User: Which two proteins are we looking at, and where do they meet?

Model: The target is a DUF503 domain-containing protein from Sporomusaceae; the sequence may be one domain of it. The binder is a nanobody.

Target sequence: MYVAVCSLELFIPQAASRKDRRQAVKSLVERIRARTGASVAEVDGQETWQRATLGVAMVSGEKAFLDKQVQQVRRLAEDQLEAELAWFSVEYY

Starting nanobody: QVQLVESGGGLVQPGGSLRLSCAASGFTFGGRKSSWVRQAPGEGFEWVSSINSKGKTKDGDSAKGRFTTSRDDAKNTLYLQMSNLQPEDTGVYYCATLHLNEQGNTELSWGQGTQVTVSS

Predicted structure:
């Protein structure tokens, strides 16, 4: 059994509140869930409304499948125009 | 070593045009998302324009209709064509791009910037 955990750091220029931050990333969160079935959450730890951190978790019996899903999450995060991706990393367990 | 070098800035009169270039070395843009960001003295960063891997662009409110972002993957260069420049467009313009680092993670890299001054 393999688990992949992706960490995404996003910059949201113009965000003025926690609500603005959540709205700016909502489309990305929904697309990740729809395309991969992953568990996705915005996680705490940001000092400003202009930054957001997303956690993405997926499980499979096959690592090759997780690798493919991770690349799909990366592509979605990199190519969206709603926020600026600053960082993407993955850990496997 | 990843480097981004902006060029093409300078002094221009109101209503004028400039074309900024951003050359990459140590990595390939490779159709990855890239952006132009600017900063006037004493102000925060303002997002100007982005281009994604498919060539789709999104402009910031201040740039809408006047600036065009493009990318030439063969030359490994990002461009910003600016027209009808006004004094409010004065600032340092940076390019920023995503790339895979040595650990296989995606990170954002920035250039040193090029000065654009719009003045009579």
């Amino acid at each position: 059994m393999y688990v992949a955990v992706c960490s995404l750091e996003l910059f949201i220029p113009q965000a003025a509140s926690r609500k603005d931050r959540r709205q700016a990333v909502k489309s990305l969160v929904e697309r990740i869930r729809a395309r991969t079935g992953a568990s996705v959450a915005e996680v705490d730890g940001q000092e400003t409304w202009q930054r957001a951190t997303l956690g993405v978790a997926m499980v499979s019996g096959e690592k090759a499948f997780l690798d493919k899903q991770v690349q799909q999450v990366r592509r979605l995060a990199e190519d969206q125009l709603e926020a600026e991706l600053a960082w993407f990393s993955v850990e496997y367990y | 070593q990843v480097q981004l070098v902006e060029s093409g800035g300078g002094l221009v009169q109101p209503g004028g045009s400039l074309r900024l270039s951003c050359a990459a070395s140590g990595f390939t843009f490779g159709g990855r998302k890239s952006s132009w960001v600017r900063q006037a003295p004493g102000e925060g960063f303002e997002w100007v324009s982005s281009i994604n891997s498919k060539g789709k662009t999104k402009d910031g409110d201040s740039a809408k209709g006047r600036f065009t972002t493009s990318r030439d993957d063969a030359k490994n260069t990002l461009y910003l064509q600016m027209s009808n420049l006004q004094p409010e467009d004065t600032g340092v313009y940076y390019c920023a791009t995503l790339h895979l680092n040595e650990q296989g993670n995606t990170e954002l890299s920035w250039g040193q910037g090029t000065q654009v001054t719009v003045s009579s």

Residues are numbered straight along each chain, not by an antibody scheme. The structures and the binding outcomes here are all calculated; none has been measured.

The site on the target combines a strand, Glu84 to Val90, with the end of a helix carrying Arg74 and Glu78, and the loop from Asp79 to Ala83. In the starting model, the binder's CDR3 runs beside the strand: Thr106 and Leu108 pair backbone to backbone with target Phe88 and Ala86. From CDR1, Arg32 forms a salt bridge with target Glu78, and Lys33 forms one with Glu84. CDR2 covers the loop around Asp79 and Leu81. This design is the first running best.

User: Start in CDR2, where Asn52 lies against target Asp79. Does the p.Asn52Ser candidate retain, exceed or fall short of the binding of the running best?

Model: It is predicted to fall well short. Asn52 touches Asp79 and hydrogen-bonds to its backbone through the side chain, while Ser52 makes no lasting contact with the target. Nearby, Ser53 loses its backbone hydrogen bond to Asp79. Serine's shorter side chain probably can't span the gap.

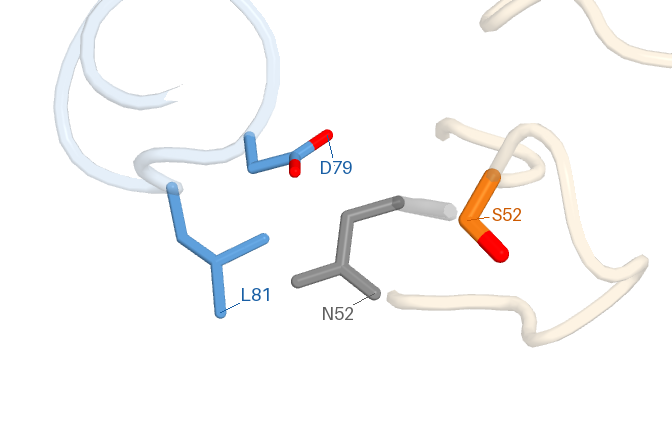
Close-up of p.Asn52Ser near target Asp79 and Leu81, with the old side chain gray, the new one orange and the target's residues blue. The close-ups each come from a single predicted structure, whose polar contacts are dashed; the text follows the consensus of the predictions, so the two can differ.

User: Had the designers chosen p.Lys33Pro + p.Ser50Trp, in CDR1 and CDR2, would the binder have held onto the target more firmly?

Model: No, much less firmly, according to the prediction. Lys33 bonds to the backbone of target Gln80 and Ala83 and makes the salt bridge with Glu84, to which Ser50 also hydrogen-bonds. The model finds no dependable placement for either new residue. Proline has no charge to offer Glu84, which may be part of the trouble, but the two swaps can't be judged separately.

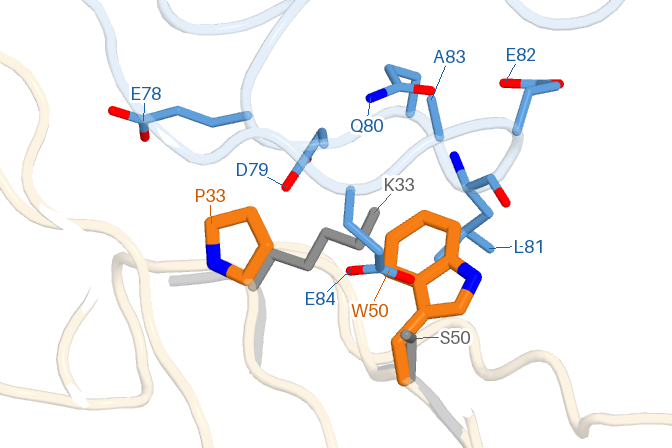
Close-up of p.Lys33Pro + p.Ser50Trp, laid onto the earlier design's pose, with target residues Glu78 to Glu84.

User: With p.Ser53His + p.Asn105Met, one swap in CDR2 and one in CDR3, is binding to the target tightened or loosened?

Model: Loosened, and by a wide margin, in the prediction. Ser53 hydrogen-bonds to target Asp79 through both backbone and side chain; Asn105 rests on Trp87 and Ser89. Neither His53 nor Met105 gets a trustworthy position in the model, so the contacts can't say which swap does the harm, or how.

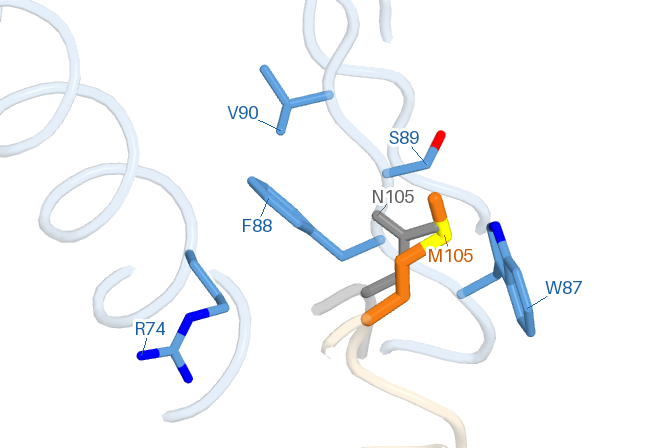
Close-up of p.Asn105Met from this pair, with target Arg74 and Trp87 to Val90.

User: Back to CDR2. Does the p.Asn52Asp + p.Lys58Arg candidate retain, exceed or fall short of the binding of the running best?

Model: It falls short, the prediction says, though not as badly as the earlier candidates. Arg58 keeps Lys58's contact with target Leu81 and adds a hydrogen bond to its backbone. Asp52, however, has no steady contact, and Ser53 loses its hydrogen bonds to Asp79. A negative side chain is probably a poor neighbor for Asp79, but the pairing leaves the blame unproven.

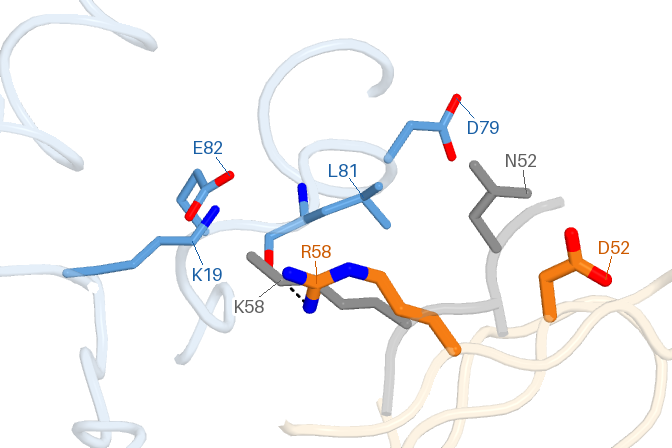
Close-up of p.Asn52Asp + p.Lys58Arg with target Lys19, Asp79, Leu81 and Glu82.

User: Had the designers chosen p.Glu107Arg, in the part of CDR3 that lies on target Trp87, would the binder have held on more firmly?

Model: No, far less firmly, by prediction. Glu107 lies against Trp87, and the model can't place Arg107 with any certainty. The swap reverses the charge and lengthens the side chain, yet without a settled position the contacts don't reveal which matters. As this is a single swap, the predicted loss does belong to it.

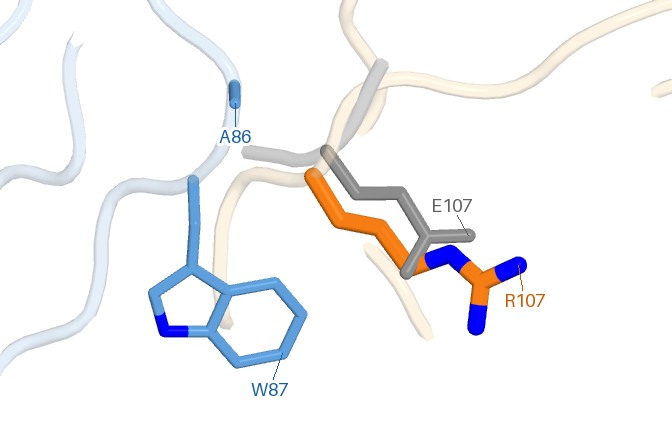
Close-up of p.Glu107Arg with target Ala86 and Trp87.

User: With p.Ser53Asn + p.Leu98Ile, is binding to the target tightened or loosened?

Model: Much loosened, as predicted. In CDR3, Ile98 still touches target Glu78 and Leu85, just as Leu98 does. In CDR2, Asn53 has only a faint contact with Asp79 in place of Ser53's hydrogen bonds. That makes position 53 the likelier culprit, but Gly104 and Thr106 also lose contacts with the helix, and the swaps were not tested apart.

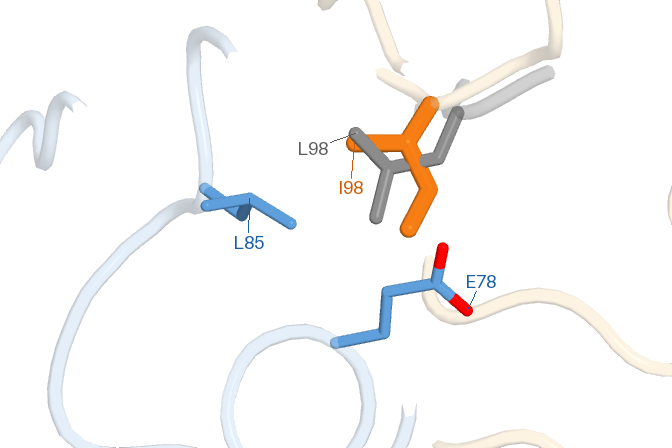
Close-up of p.Leu98Ile from this pair, with target Glu78 and Leu85.

User: Now position 98 by itself. Does the p.Leu98Tyr candidate retain, exceed or fall short of the binding of the running best?

Model: The prediction has it falling far short. Leu98 sits against target Glu78 and Leu85; Tyr98 has no reliable position there. Tyrosine is considerably larger, so crowding is a reasonable guess, though the model shows no clear clash to confirm it.

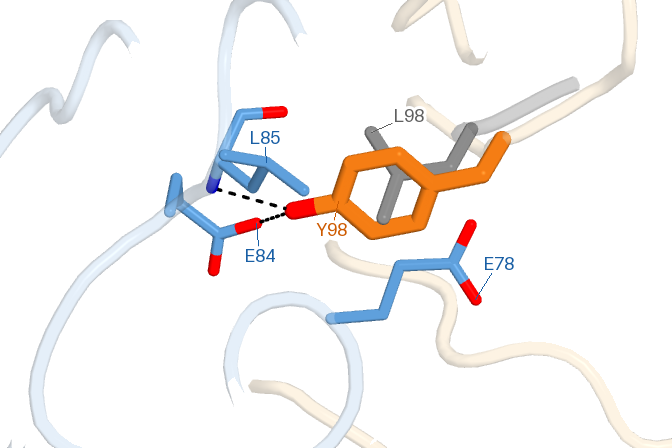
Close-up of p.Leu98Tyr with target Glu78, Glu84 and Leu85.

User: Had the designers chosen p.Glu107Arg + p.Leu108Arg, at the end of CDR3, would the binder have held on more firmly?

Model: No, it is predicted to hold far less firmly. Leu108 lies on target Ala86 and pairs with it backbone to backbone, while Glu107 covers Trp87. Both arginines are left without a dependable position. Since p.Glu107Arg alone already brings a large predicted loss, this pair says little about Arg108 itself.

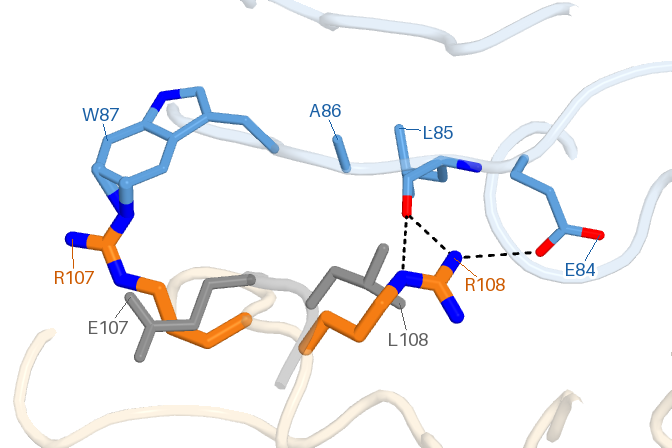
Close-up of p.Glu107Arg + p.Leu108Arg with target residues Glu84 to Trp87.

User: With p.Lys58Gly + p.Leu98Ala, which trim one side chain in CDR2 and one in CDR3, is binding to the target tightened or loosened?

Model: Tightened, the prediction suggests. Gly58 gives up most of Lys58's contact with target Leu81, and Ala98 keeps Glu78 but lets go of Leu85. Elsewhere, Lys33 gains contact with Asp79, Val37 reaches Pro13, and Phe45's backbone hydrogen-bonds to Gln50. Perhaps the smaller side chains let the binder settle closer, but credit can't be divided between them. Both swaps are carried forward in the new running best.

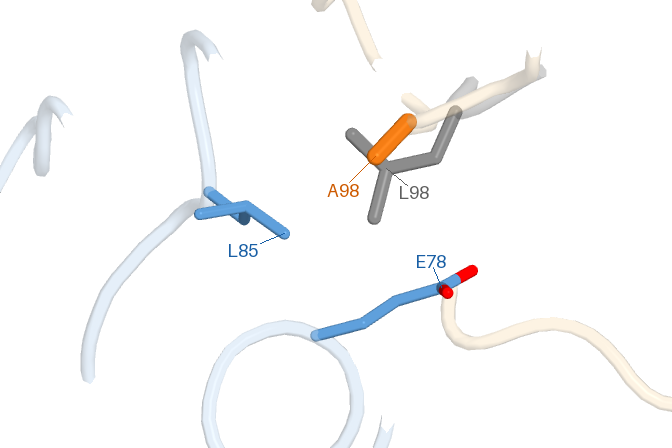
Close-up of p.Leu98Ala from this pair, with target Glu78 and Leu85.

User: On that new background, does the p.Ser53Arg + p.Asn105Tyr candidate retain, exceed or fall short of the binding of the running best?

Model: It falls short in the prediction. Tyr105 still covers target Trp87 and Ser89, as Asn105 does. Arg53 forms a salt bridge with Asp79 but also sits near Arg75, a like charge that may offset the gain. Meanwhile, Arg32 loses its salt bridge with Glu78. The pair doesn't show which swap costs more.

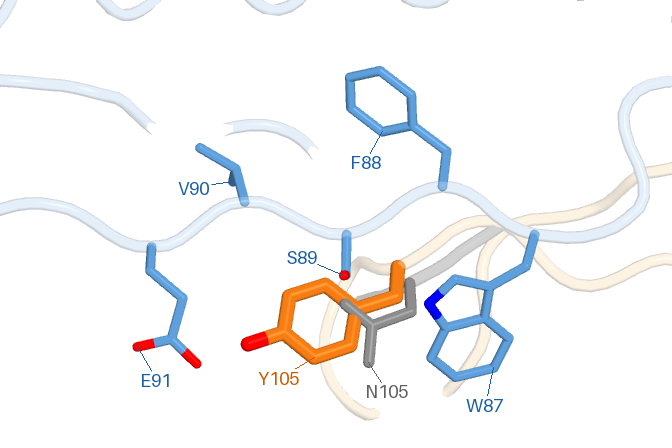
Close-up of p.Asn105Tyr from this pair, with target residues Trp87 to Glu91.

User: Had the designers chosen p.Ala98Asp, altering the alanine just carried forward, would the binder have held on more firmly?

Model: No, far less firmly, if the prediction holds. Ala98 rests against target Glu78, and Asp98 puts a second negative charge close to it, so repulsion is the probable reason. The backbones of Phe45 and Trp47 gain hydrogen bonds with Gln14, but Lys33 and Asn52 lose contact with Asp79.

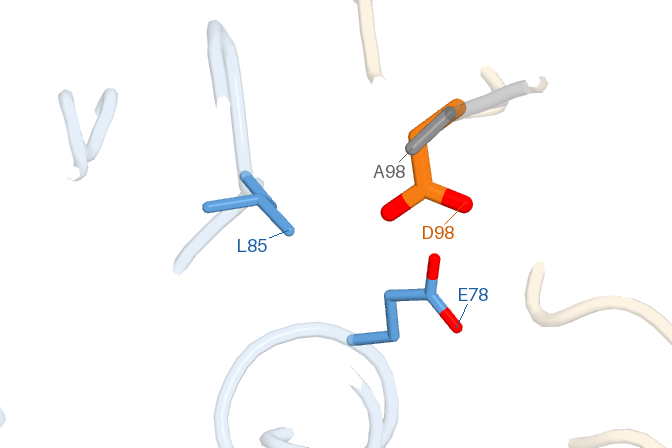
Close-up of p.Ala98Asp with target Glu78 and Leu85.

User: With p.Ser50Phe in CDR2, is binding to the target tightened or loosened?

Model: Loosened, by the prediction. In the running best, Ser50 touches target Leu81 and hydrogen-bonds to its backbone. Phe50 keeps the touch but not the hydrogen bond, which its nonpolar side chain can't make. Arg32's salt bridge with Glu78 also goes, as do the contacts of Lys33 and Asn52 with Asp79. The added bulk may be disturbing these neighbors.

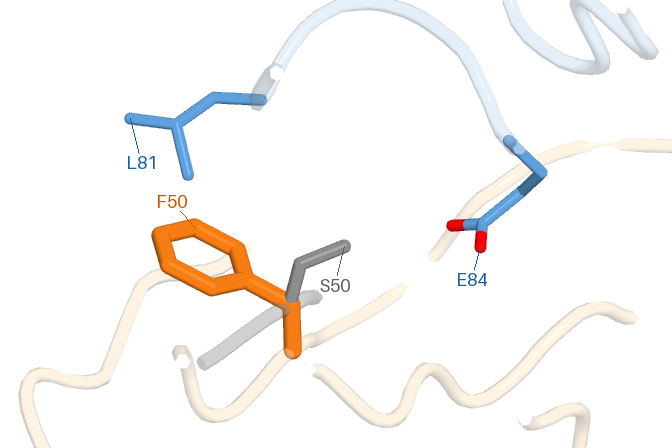
Close-up of p.Ser50Phe with target Leu81 and Glu84.

User: Does the p.Ser35Lys + p.Glu107Arg candidate, with swaps in CDR1 and CDR3, retain, exceed or fall short of the binding of the running best?

Model: It is expected to fall far short. Ser35 hydrogen-bonds to target Glu84 and Glu107 lies on Trp87; neither replacement finds a believable position. Lysine's positive charge might seem welcome near Glu84, but Arg107 was already predicted to be very costly alone on the starting design, so Lys35 can't be judged from this pair.

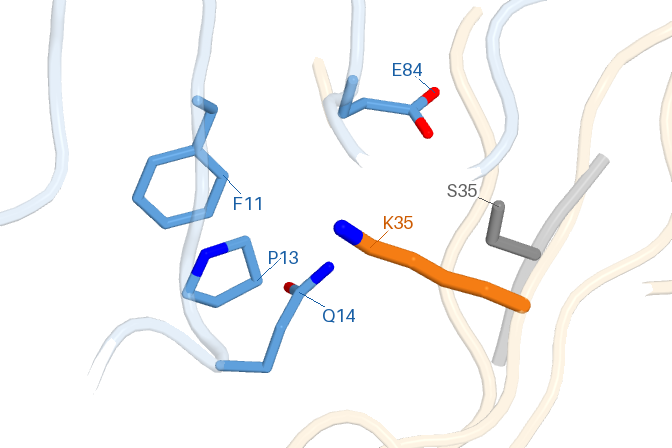
Close-up of p.Ser35Lys from this pair, with target Phe11, Pro13, Gln14 and Glu84.

User: Had the designers chosen p.Ser53Asp + p.Glu107Asp, would the binder have held onto the target more firmly?

Model: No, much less firmly, the prediction indicates. The model is unsure where either aspartate goes. Asp53 would bring a negative charge to the place where Ser53 hydrogen-bonds to target Asp79, a plausible source of repulsion. Asp107 keeps Glu107's charge on a shorter side chain, and its own share of the loss is unknown.

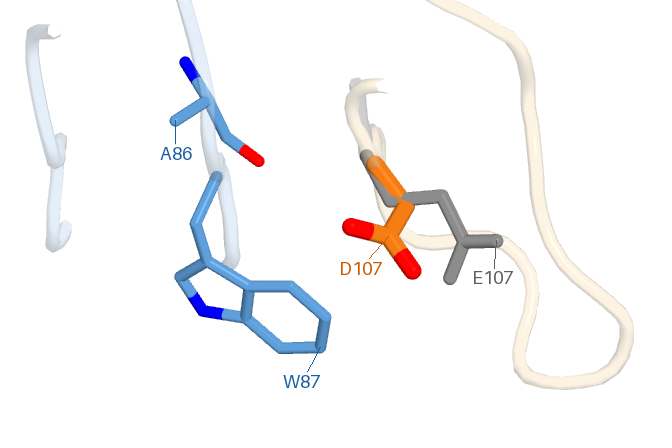
Close-up of p.Glu107Asp from this pair, with target Ala86 and Trp87.

User: With p.Leu100Glu, in the stretch of CDR3 near the target's helix, is binding tightened or loosened?

Model: Tightened, in the prediction. Leu100 merely rests on target Arg74, whereas Glu100 forms a salt bridge with it. There are costs: Glu100 comes near Glu78, Arg32 comes near Arg74, and Thr106 loses its hydrogen bond to Arg74. The attraction between opposite charges seems to outweigh them. This is a single swap, so the predicted gain is its own, and Glu100 joins the running best.

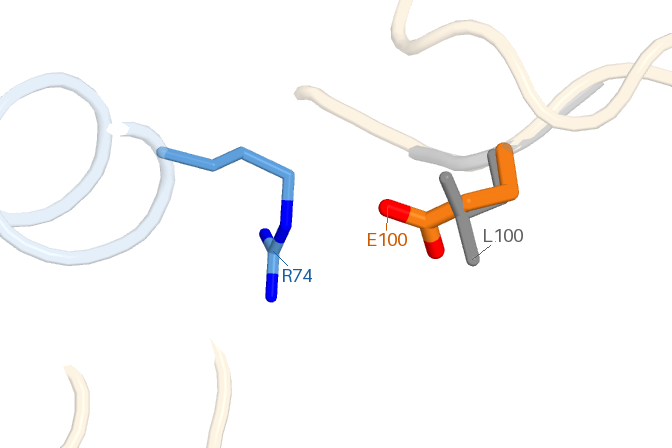
Close-up of p.Leu100Glu with target Arg74.

User: Does the p.Lys56Tyr + p.Glu107Trp candidate, in CDR2 and CDR3, retain, exceed or fall short of the binding of the running best?

Model: It falls far short, as modelled. Tyr56 has only a slight contact with target Leu81, where Lys56 lies firmly against it. Trp107 likewise only grazes Ala86 and Trp87, so an aromatic ring here doesn't secure the hoped-for stacking. Asn105 gains a hydrogen bond to the backbone of Val90 but leaves Trp87. The swaps' separate effects are unknown.

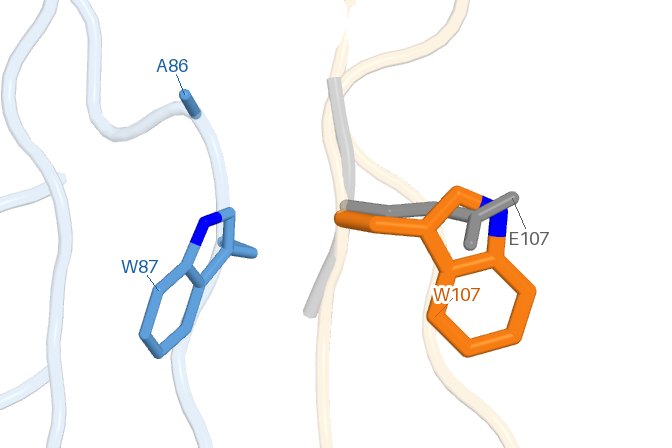
Close-up of p.Glu107Trp from this pair, with target Ala86 and Trp87.

User: Had the designers chosen p.Arg32His + p.Lys33His, replacing both positive residues of CDR1, would the binder have held on more firmly?

Model: No, far less firmly, by the prediction. Arg32 pairs with target Glu78, and Lys33 pairs with Glu84 while bonding to the backbone of Gln80 and Ala83. Neither histidine is placed with any assurance. Histidine is shorter and mostly uncharged at neutral pH, so it probably can't replace these salt bridges, though the pair doesn't show which loss weighs more.

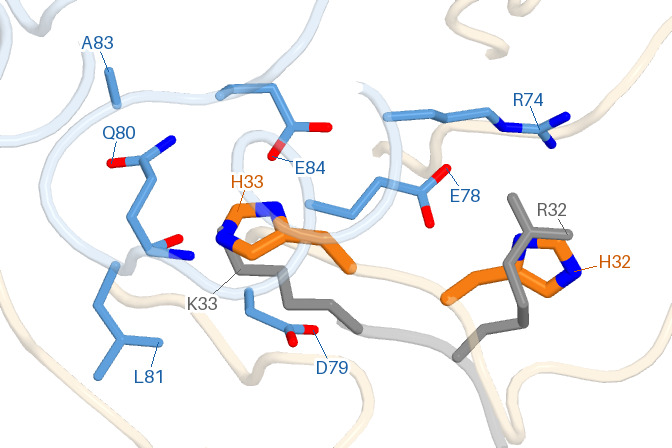
Close-up of p.Arg32His + p.Lys33His with target Arg74, Glu78 to Leu81, Ala83 and Glu84.

User: With p.Asn52Leu + p.Thr57Ser, both in CDR2, is binding to the target tightened or loosened?

Model: Tightened, the prediction says. In the running best, Asn52 touches target Asp79 and Leu81; Leu52 covers both and Gln80 too. Ser57 keeps only the slight contact with Leu81 that Thr57 had. Lys33 gives up some packing but retains its salt bridge with Glu84. Leucine's greasy side chain probably suits Leu81, though the swaps were not separated. Both are carried forward.

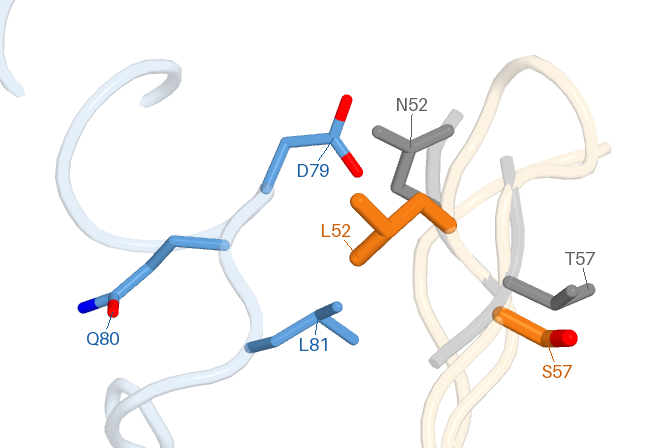
Close-up of p.Asn52Leu + p.Thr57Ser with target Asp79, Gln80 and Leu81.

User: Which design ends up best overall?

Model: The one with that last pair, which also carries Gly58, Ala98 and Glu100. It is predicted to bind far better than the starting nanobody.

Final nanobody: QVQLVESGGGLVQPGGSLRLSCAASGFTFGGRKSSWVRQAPGEGFEWVSSILSKGKSGDGDSAKGRFTTSRDDAKNTLYLQMSNLQPEDTGVYYCATAHENEQGNTELSWGQGTQVTVSS

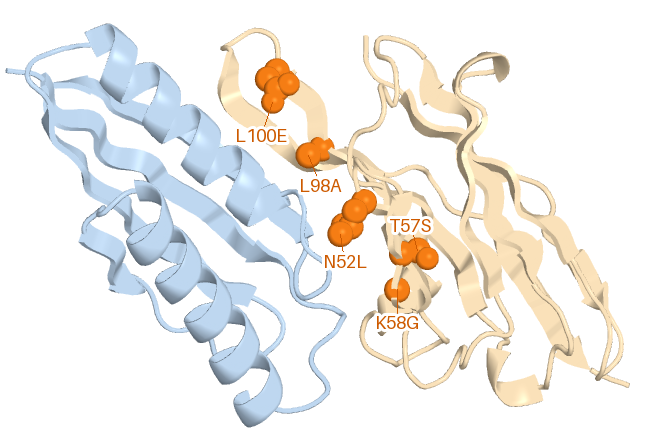
The whole final complex, target pale blue and binder pale orange, with the side chains that differ from the start shown as orange spheres.

User: So what does this target want from a binder?

Model: The predictions favor a CDR3 that runs along the target's strand, with Thr106 and Leu108 pairing with Phe88 and Ala86, and Asn105 and Glu107 covering Trp87. Glu107 looks hard to replace: arginine alone is very costly, and aspartate and tryptophan fail in pairs.

They also favor matching charge. Positive residues at 32 and 33 suit target Glu78 and Glu84, and an acid at 100 suits Arg74. An acid at 98, beside Glu78, is one to avoid.

Size matters as well. Position 98 seems to want something small: alanine arrives in a winning pair, while tyrosine fails alone. Position 50 favors serine over bulky aromatics. Position 52 wants a side chain that reaches the loop at Asp79 to Leu81; leucine does so in a winning pair, and serine alone falls well short.

Ser53, with its hydrogen bonds to Asp79, is best left alone. Every replacement tried there loses, though always alongside another swap, so that advice stays tentative.